An aspartate on a surface loop is the landmark of this binding site, where it takes hydrogen bonds from three consecutive serines of a nanobody. The target is a nuclear transport factor 2 family protein from Mesorhizobium, or possibly one domain of it. Every structure and outcome here is a computer prediction, untested by experiment.

Target sequence: MENLQRKLHMTPQECSRIVKLLEAARINDWDRFKALSDGDFANDQSMREQFDGSRLIIDYDRINLEQQFGFGVNSDGFRLITGRLVPRDDQRQHVILTIYSKNLNDGTFISVWTFHEDLDVSSI

Starting nanobody: EVQLVESGGGLVQAGGSLRLSCAASGSIGGIYLAGWYRQAPGKQRVVVASISSSGFKNYSNSVKGRFTISRDNAKNTVYLQMNSLKPEDTAVYYCWLFDYGYLLYWGQGTQVTVSS

A model of the two together, with the target as the first chain:
Amino acid sequence: MENLQRKLHMTPQECSRIVKLLEAARINDWDRFKALSDGDFANDQSMREQFDGSRLIIDYDRINLEQQFGFGVNSDGFRLITGRLVPRDDQRQHVILTIYSKNLNDGTFISVWTFHEDLDVSSI
Amino acid sequence: EVQLVESGGGLVQAGGSLRLSCAASGSIGGIYLAGWYRQAPGKQRVVVASISSSGFKNYSNSVKGRFTISRDNAKNTVYLQMNSLKPEDTAVYYCWLFDYGYLLYWGQGTQVTVSS
Repeated sequence: MENLQRKLHMTPQECSRIVKLLEAARINDWDRFKALSDGDFANDQSMREQFDGSRLIIDYDRINLEQQFGFGVNSDGFRLITGRLVPRDDQRQHVILTIYSKNLNDGTFISVWTFHEDLDVSSI
Repeated sequence: EVQLVESGGGLVQAGGSLRLSCAASGSIGGIYLAGWYRQAPGKQRVVVASISSSGFKNYSNSVKGRFTISRDNAKNTVYLQMNSLKPEDTAVYYCWLFDYGYLLYWGQGTQVTVSS
């Protein structure tokens, strides 16, 4: 099957959920952040640590889903979405948000897989 | 079209080890983010491990301390070393990879079966 990711955009539901996840991070609302993931975190303690660190890095005024996110669709029709969010301070630091998304009959199942920093040290 | 080719799955007794490999069949834009997820029958897909371009590694709680993700950028290959395997690790394991152009590549899945 040809790679469909070049023909598709993120859905309104995916975009809306990402915006809500990032707003929960912006205001330090862990309970809301967790509730916005339809699937359980693979490691709740690790995700809490990722949330606590990553939320402090992101420049929330420069979020741009179209420029910062990409995705692919596998042969089973589910989607893996990743975003590289720009930092407020150290421009080598980014935050990686990775989301699994699957369309259902009456909505979209969205699960947060990663939300951690990524320090670019290759340019040093 | 570039494909990810998975290898290393199979049948193993509890306590044993397997090493999964996942290699790109052609040219890609480098490894930006890569990982493994698994799916057991009747269950949702969950991340097992991921590794970023800076080497940040993430593991699910169920595999932390037992599994190790790594990569070889020169070979465009991602590995999953699975030690101390348990029957609960039985699943199809899928490799995935984002390159720096945000193109996603998938593996076809490899079955891992851990007998008690």

Numbering runs sequentially along each chain, without an antibody scheme. The aspartate is target D118, and the serines are S52, S53 and S54 of the binder's CDR2. CDR1, CDR3 and part of the framework lie against the target's strands. All edits are in the binder, and each mutant is compared with the parent, the best design up to that point.

The first mutant is S52A+L104I. S52 hydrogen-bonds to target D118, while L104 in CDR3 rests on target G72 and L80 and bonds through its backbone to target Q5. With these edits, affinity will probably decrease sharply. No reliable pose emerges. Alanine has no hydroxyl to offer the aspartate, but either edit could be responsible.

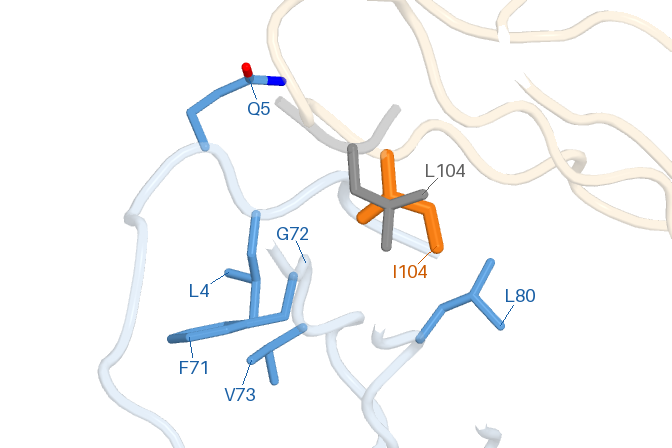
L104I near target Q5, G72 and L80, with the old side chain gray, the new one orange and target residues blue, as in all close-ups. Here and below, any dashes link polar atoms that lie close in one sampled model; only those that persist from model to model count as bonds in the text.

F98W+L103F+L104A changes three CDR3 residues. F98 lies against target F71, L80, I81 and T82, L103 grazes target Q5 and R6, and L104 covers target G72 and L80. After these edits, the binder is predicted to lose affinity. Its placement is uncertain; tryptophan may crowd the strands, or alanine may leave a gap.

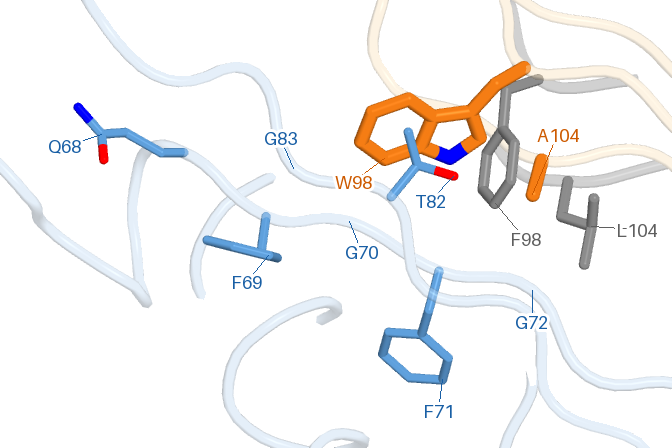
F98W and L104A beside target F71, G72 and T82.

F56K+L103T replaces a CDR2 ring that leans on target H116, along with the lightly engaged L103. Here's what the pair does in the model: it lowers affinity greatly. With no trustworthy pose, one can only guess that flexible lysine is a poor substitute for the ring.

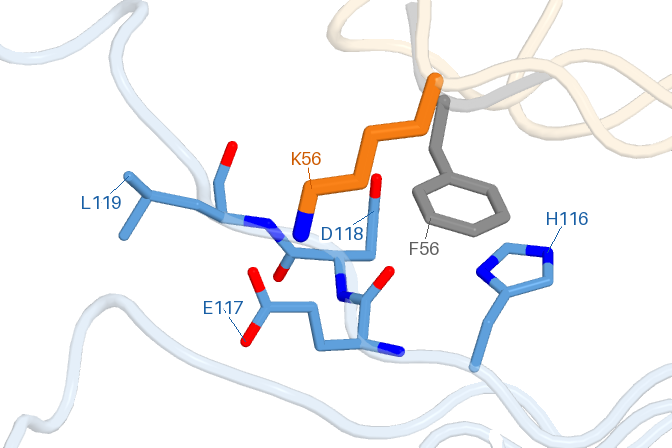
F56K laid onto the parent's pose, near target H116 and E117.

In L33G+L104V, the outgoing CDR1 leucine touches target I96 and T98, and the CDR3 leucine touches target G72 and L80. This mutant should bind far less avidly than the parent, by prediction, and finds no convincing pose. Both edits remove nonpolar surface, which may leave the strands poorly covered.

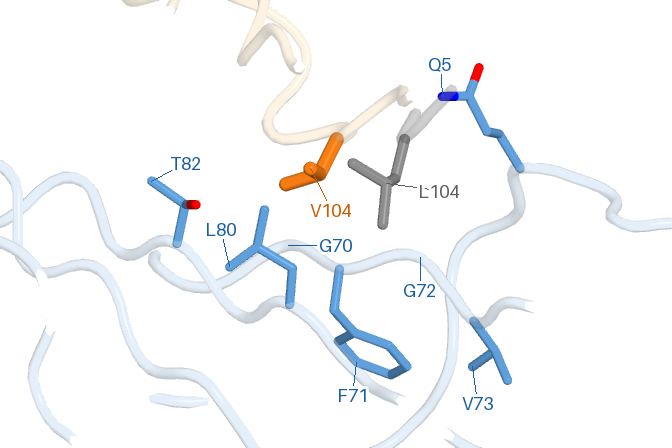
L104V near target G72, L80 and T82.

Y32I+F56I exchanges two rings, Y32 against target R84 and I96, and F56 against target H116. This variant yields a predicted affinity gain and becomes the parent. I32 keeps only the R84 contact, and I56 shifts to target E117. Binder Y59 gains a backbone hydrogen bond to target N43, while F98 loses target F71 and L80. Smaller side chains may let the binder settle differently, though neither edit can be credited alone.

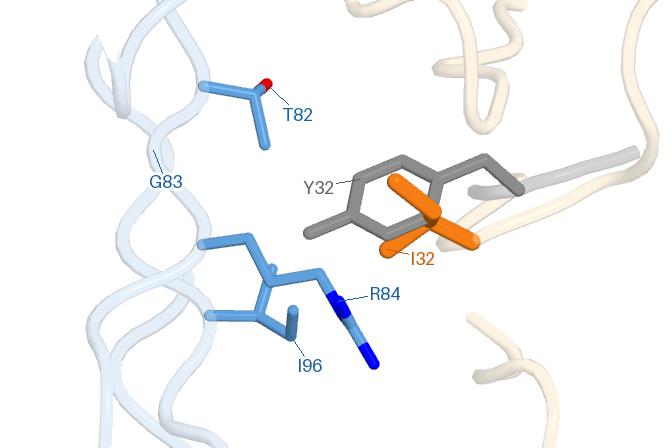
Y32I beside target R84 and I96.

I32Y+L33F puts aromatics in CDR1, where I32 touches target R84 and L33 touches target I96. For this pair, the model expects binding to fall steeply. No dependable pose remains, perhaps because two neighboring rings are too bulky here.

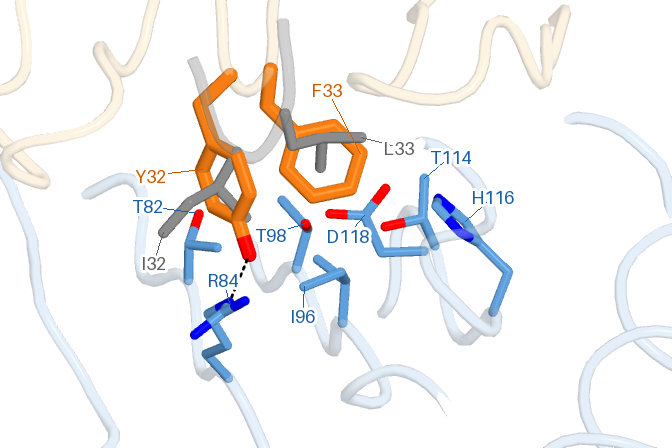
I32Y and L33F near target R84, I96 and T98.

W96N+L103E alters W96, a CDR3 residue lying on target L80, T98 and W113, and L103, now without a steady contact. With these edits, affinity will probably drop a long way. The complex cannot be placed with confidence. A small polar amide seems ill suited to the largely nonpolar patch that tryptophan covers.

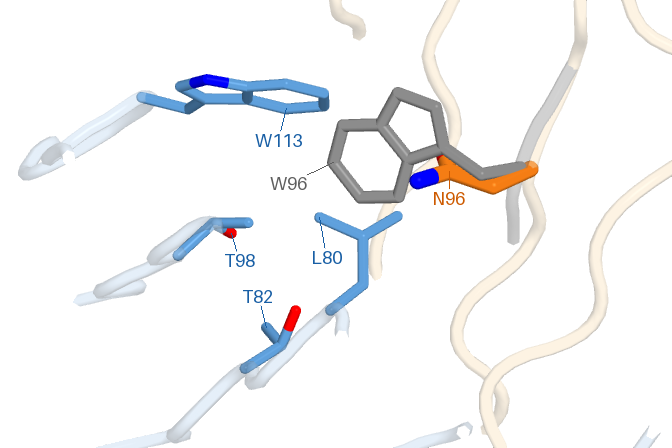
W96N laid onto the parent's pose, near target L80, T98 and W113.

Next is L33I+I56F+L104I. L33 touches target I96, I56 touches target E117, and L104 now meets target F71, L80 and I81. After these edits, the binder shows a computed gain in affinity, and all three carry forward. I33 keeps I96, F56 returns to target H116, and I104 adds target G70. Closer nonpolar packing is a plausible cause. L104I is evidently tolerable here, which points suspicion toward S52A in the first mutant.

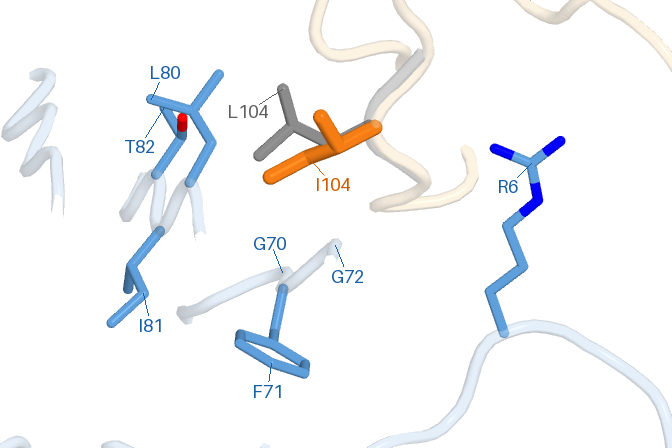
L104I against target G70, F71, L80 and I81.

S52A+F56I removes the hydroxyl bonded to target D118 and the ring on target H116. In the model, this lowers affinity. A52 merely brushes D118 and its neighbors, and I56 moves to target L119. The missing hydrogen bond is a likely contributor.

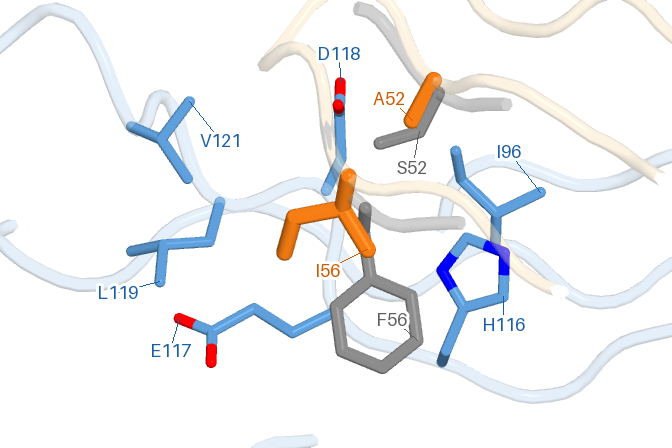
S52A and F56I near target H116, D118 and L119.

G29S+F56I pairs the same change to the ring on target H116 with an edit at a CDR1 glycine that has no lasting contact. This mutant is expected to bind much less avidly than the parent. S29 finds no partner, I56 only skims target H116 and E117, and binder S52 and S53 each lose a hydrogen bond to target D118. CDR2 appears to loosen, through either edit or both.

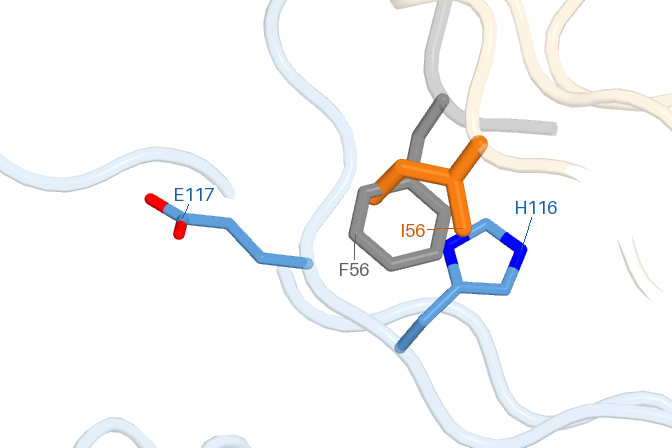
F56I beside target H116 and E117.

I33V+Y105R shortens the residue on target I96 and puts a charge at a CDR3 position with no steady contact. The variant gives a large predicted loss and no credible pose. The parent's contacts do not explain so big an effect.

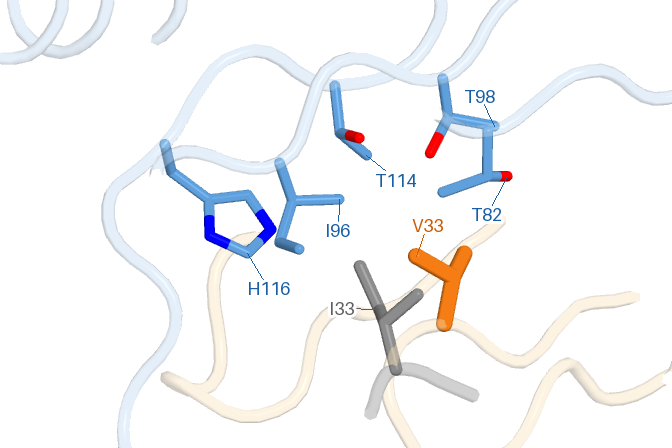
I33V near target T82, I96 and T98.

L103D+I104Y changes L103, which grazes target Q5 and R6, and I104, which sits on target G70, F71, L80 and I81. For this pair, the model expects binding to rise, making it the new parent. D103 has no steady partner. Y104 lies on target F71, G72 and L80 and hydrogen-bonds to both the side chain and backbone of target T82. Tyrosine probably suits this spot by covering the strands while reaching a polar partner, although its effect is not isolated.

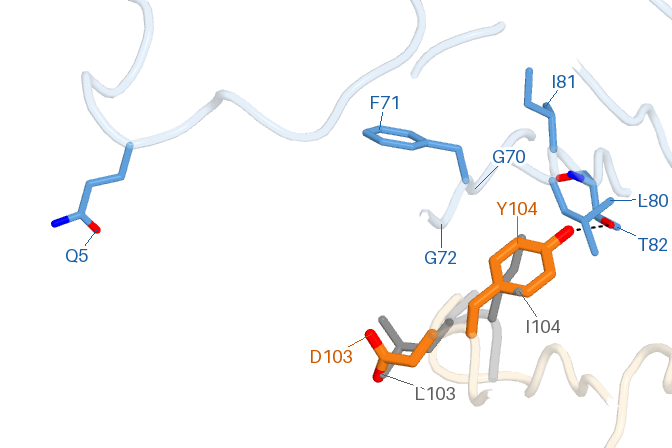
I104Y and L103D near target F71, G72, L80 and T82.

I33T+W96Y+Y102L involves I33, now only lightly touching the strands around target I96, W96 on target L80 and W113, and Y102 on target Q68 and F69. With these edits, affinity will probably decrease markedly. There is no reliable pose, and shrinking two aromatic contacts at once may cost too much packing.

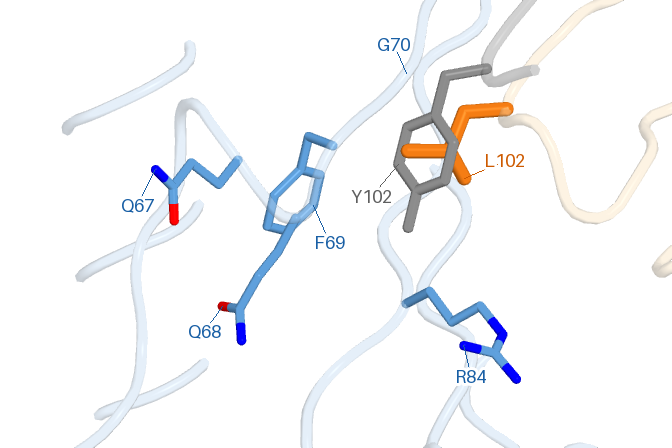
Y102L near target Q68, F69 and G70.

F56I+Y104L replaces F56, now against target Q50, H116 and L119, and Y104, with its strand contacts and bonds to target T82. After these edits, the binder shows a large computed loss in affinity. I56 retains only H116, while L104 keeps target G72 and L80 but loses F71 and both hydrogen bonds. This fits a useful role for the tyrosine, though F56I may share the blame.

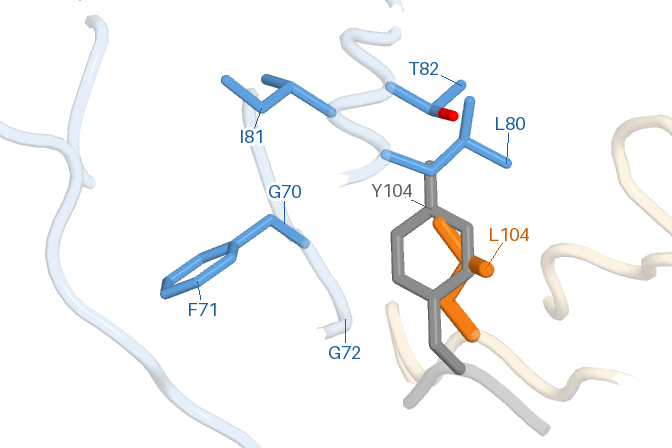
Y104L beside target G72, L80 and T82.

S52I changes only the serine bonded to target D118. In the model, this one edit lowers affinity greatly. I52 makes just glancing contact with target T114, H116, E117 and D118. Since both small and large nonpolar replacements appear in weaker mutants, the hydroxyl is probably what matters.

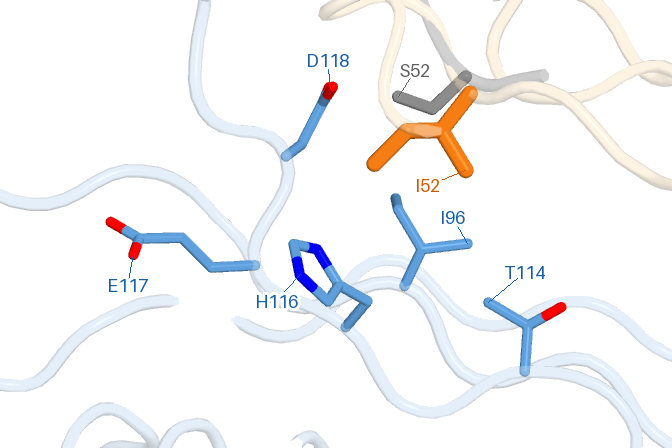
S52I near target H116, E117 and D118.

I32Y+S52A restores the starting tyrosine where I32 touches target R84, and removes the S52 bond to target D118. The mutant should bind far less avidly, by prediction, and has no dependable pose. Losing the hydroxyl could account for this, so the tyrosine's share is unclear.

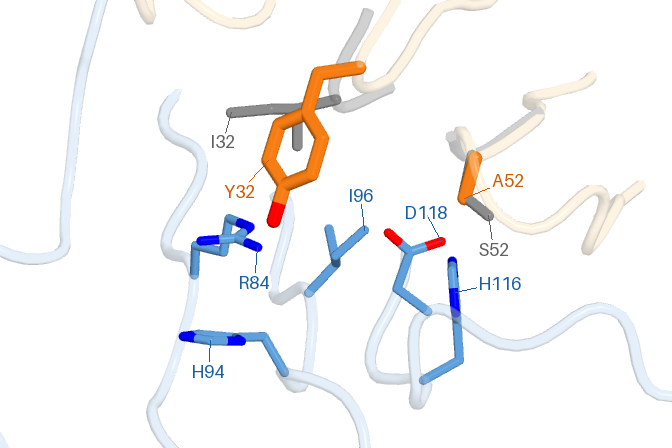
I32Y and S52A laid onto the parent's pose, near target R84, I96 and D118.

S53N alters the neighboring serine, also hydrogen-bonded to target D118. The variant gives approximate parity in predicted affinity, and the parent stays. N53 bonds to D118 through its backbone, while binder S54 loses a bond to the backbone of target L119. A backbone bond needs no particular side chain, which may explain the tolerance.

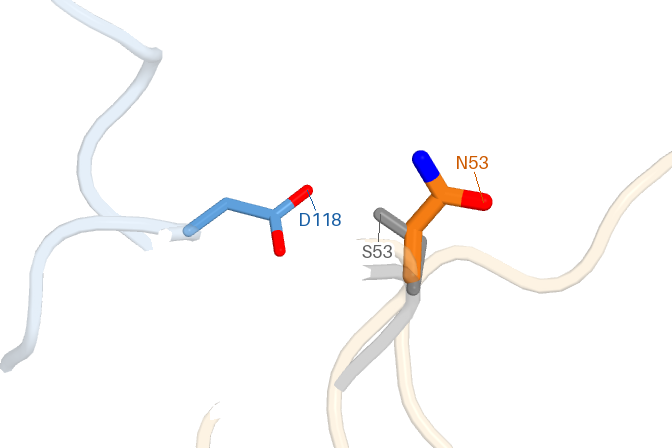
S53N beside target D118.

N58Q lengthens a CDR2 amide that hydrogen-bonds to target Q50. For this edit, the model expects binding to rise, and it is kept. Q58 gives up Q50, settles against target A42, W113 and T114, and hydrogen-bonds to the W113 backbone. The extra methylene seems to bring that strand within reach. The gain comes even though binder W96 leaves target W113 and Y104 loses its bond to the target T82 backbone.

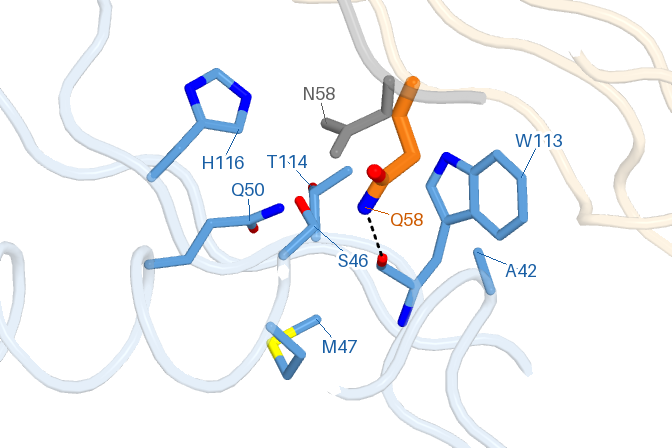
N58Q near target A42, Q50, W113 and T114.

This mutant is the best design overall. It carries Y32I+L33I+N58Q+L103D+L104Y relative to the start and is predicted to bind far better, with a confidently modelled interface.

Final nanobody: EVQLVESGGGLVQAGGSLRLSCAASGSIGGIIIAGWYRQAPGKQRVVVASISSSGFKQYSNSVKGRFTISRDNAKNTVYLQMNSLKPEDTAVYYCWLFDYGYDYYWGQGTQVTVSS

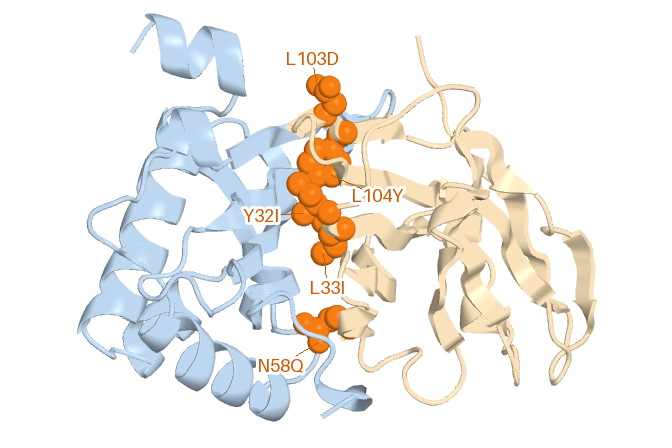
The final complex, with the target pale blue, the binder pale orange and side chains that differ from the start as orange spheres.

Against this target, the predictions favor small hydrogen-bond donors around target D118. Serine at binder position 52 has the firmest support, S54 adds several bonds to the same loop, and position 53 also accepts asparagine. They favor glutamine at 58 to reach the target W113 backbone. At 56 they lean toward phenylalanine against target H116, although isoleucine appears in one improved mutant.

On the strands, they favor aromatic coverage: binder W96 on target L80, F98 on target G70 and T82, Y102 on target Q68 and F69, and Y104 on target F71, G72 and L80 with its hydroxyl at T82. The unedited framework contributes W106 on the strands and a salt bridge from R45 to target D76. Isoleucines suit binder positions 32 and 33, and 103 tolerates aspartate, though this evidence comes from combined edits. The predictions argue most clearly against nonpolar residues at 52, and more tentatively against bulky rings at 32 and 33 or smaller side chains at 33, 96 and 104.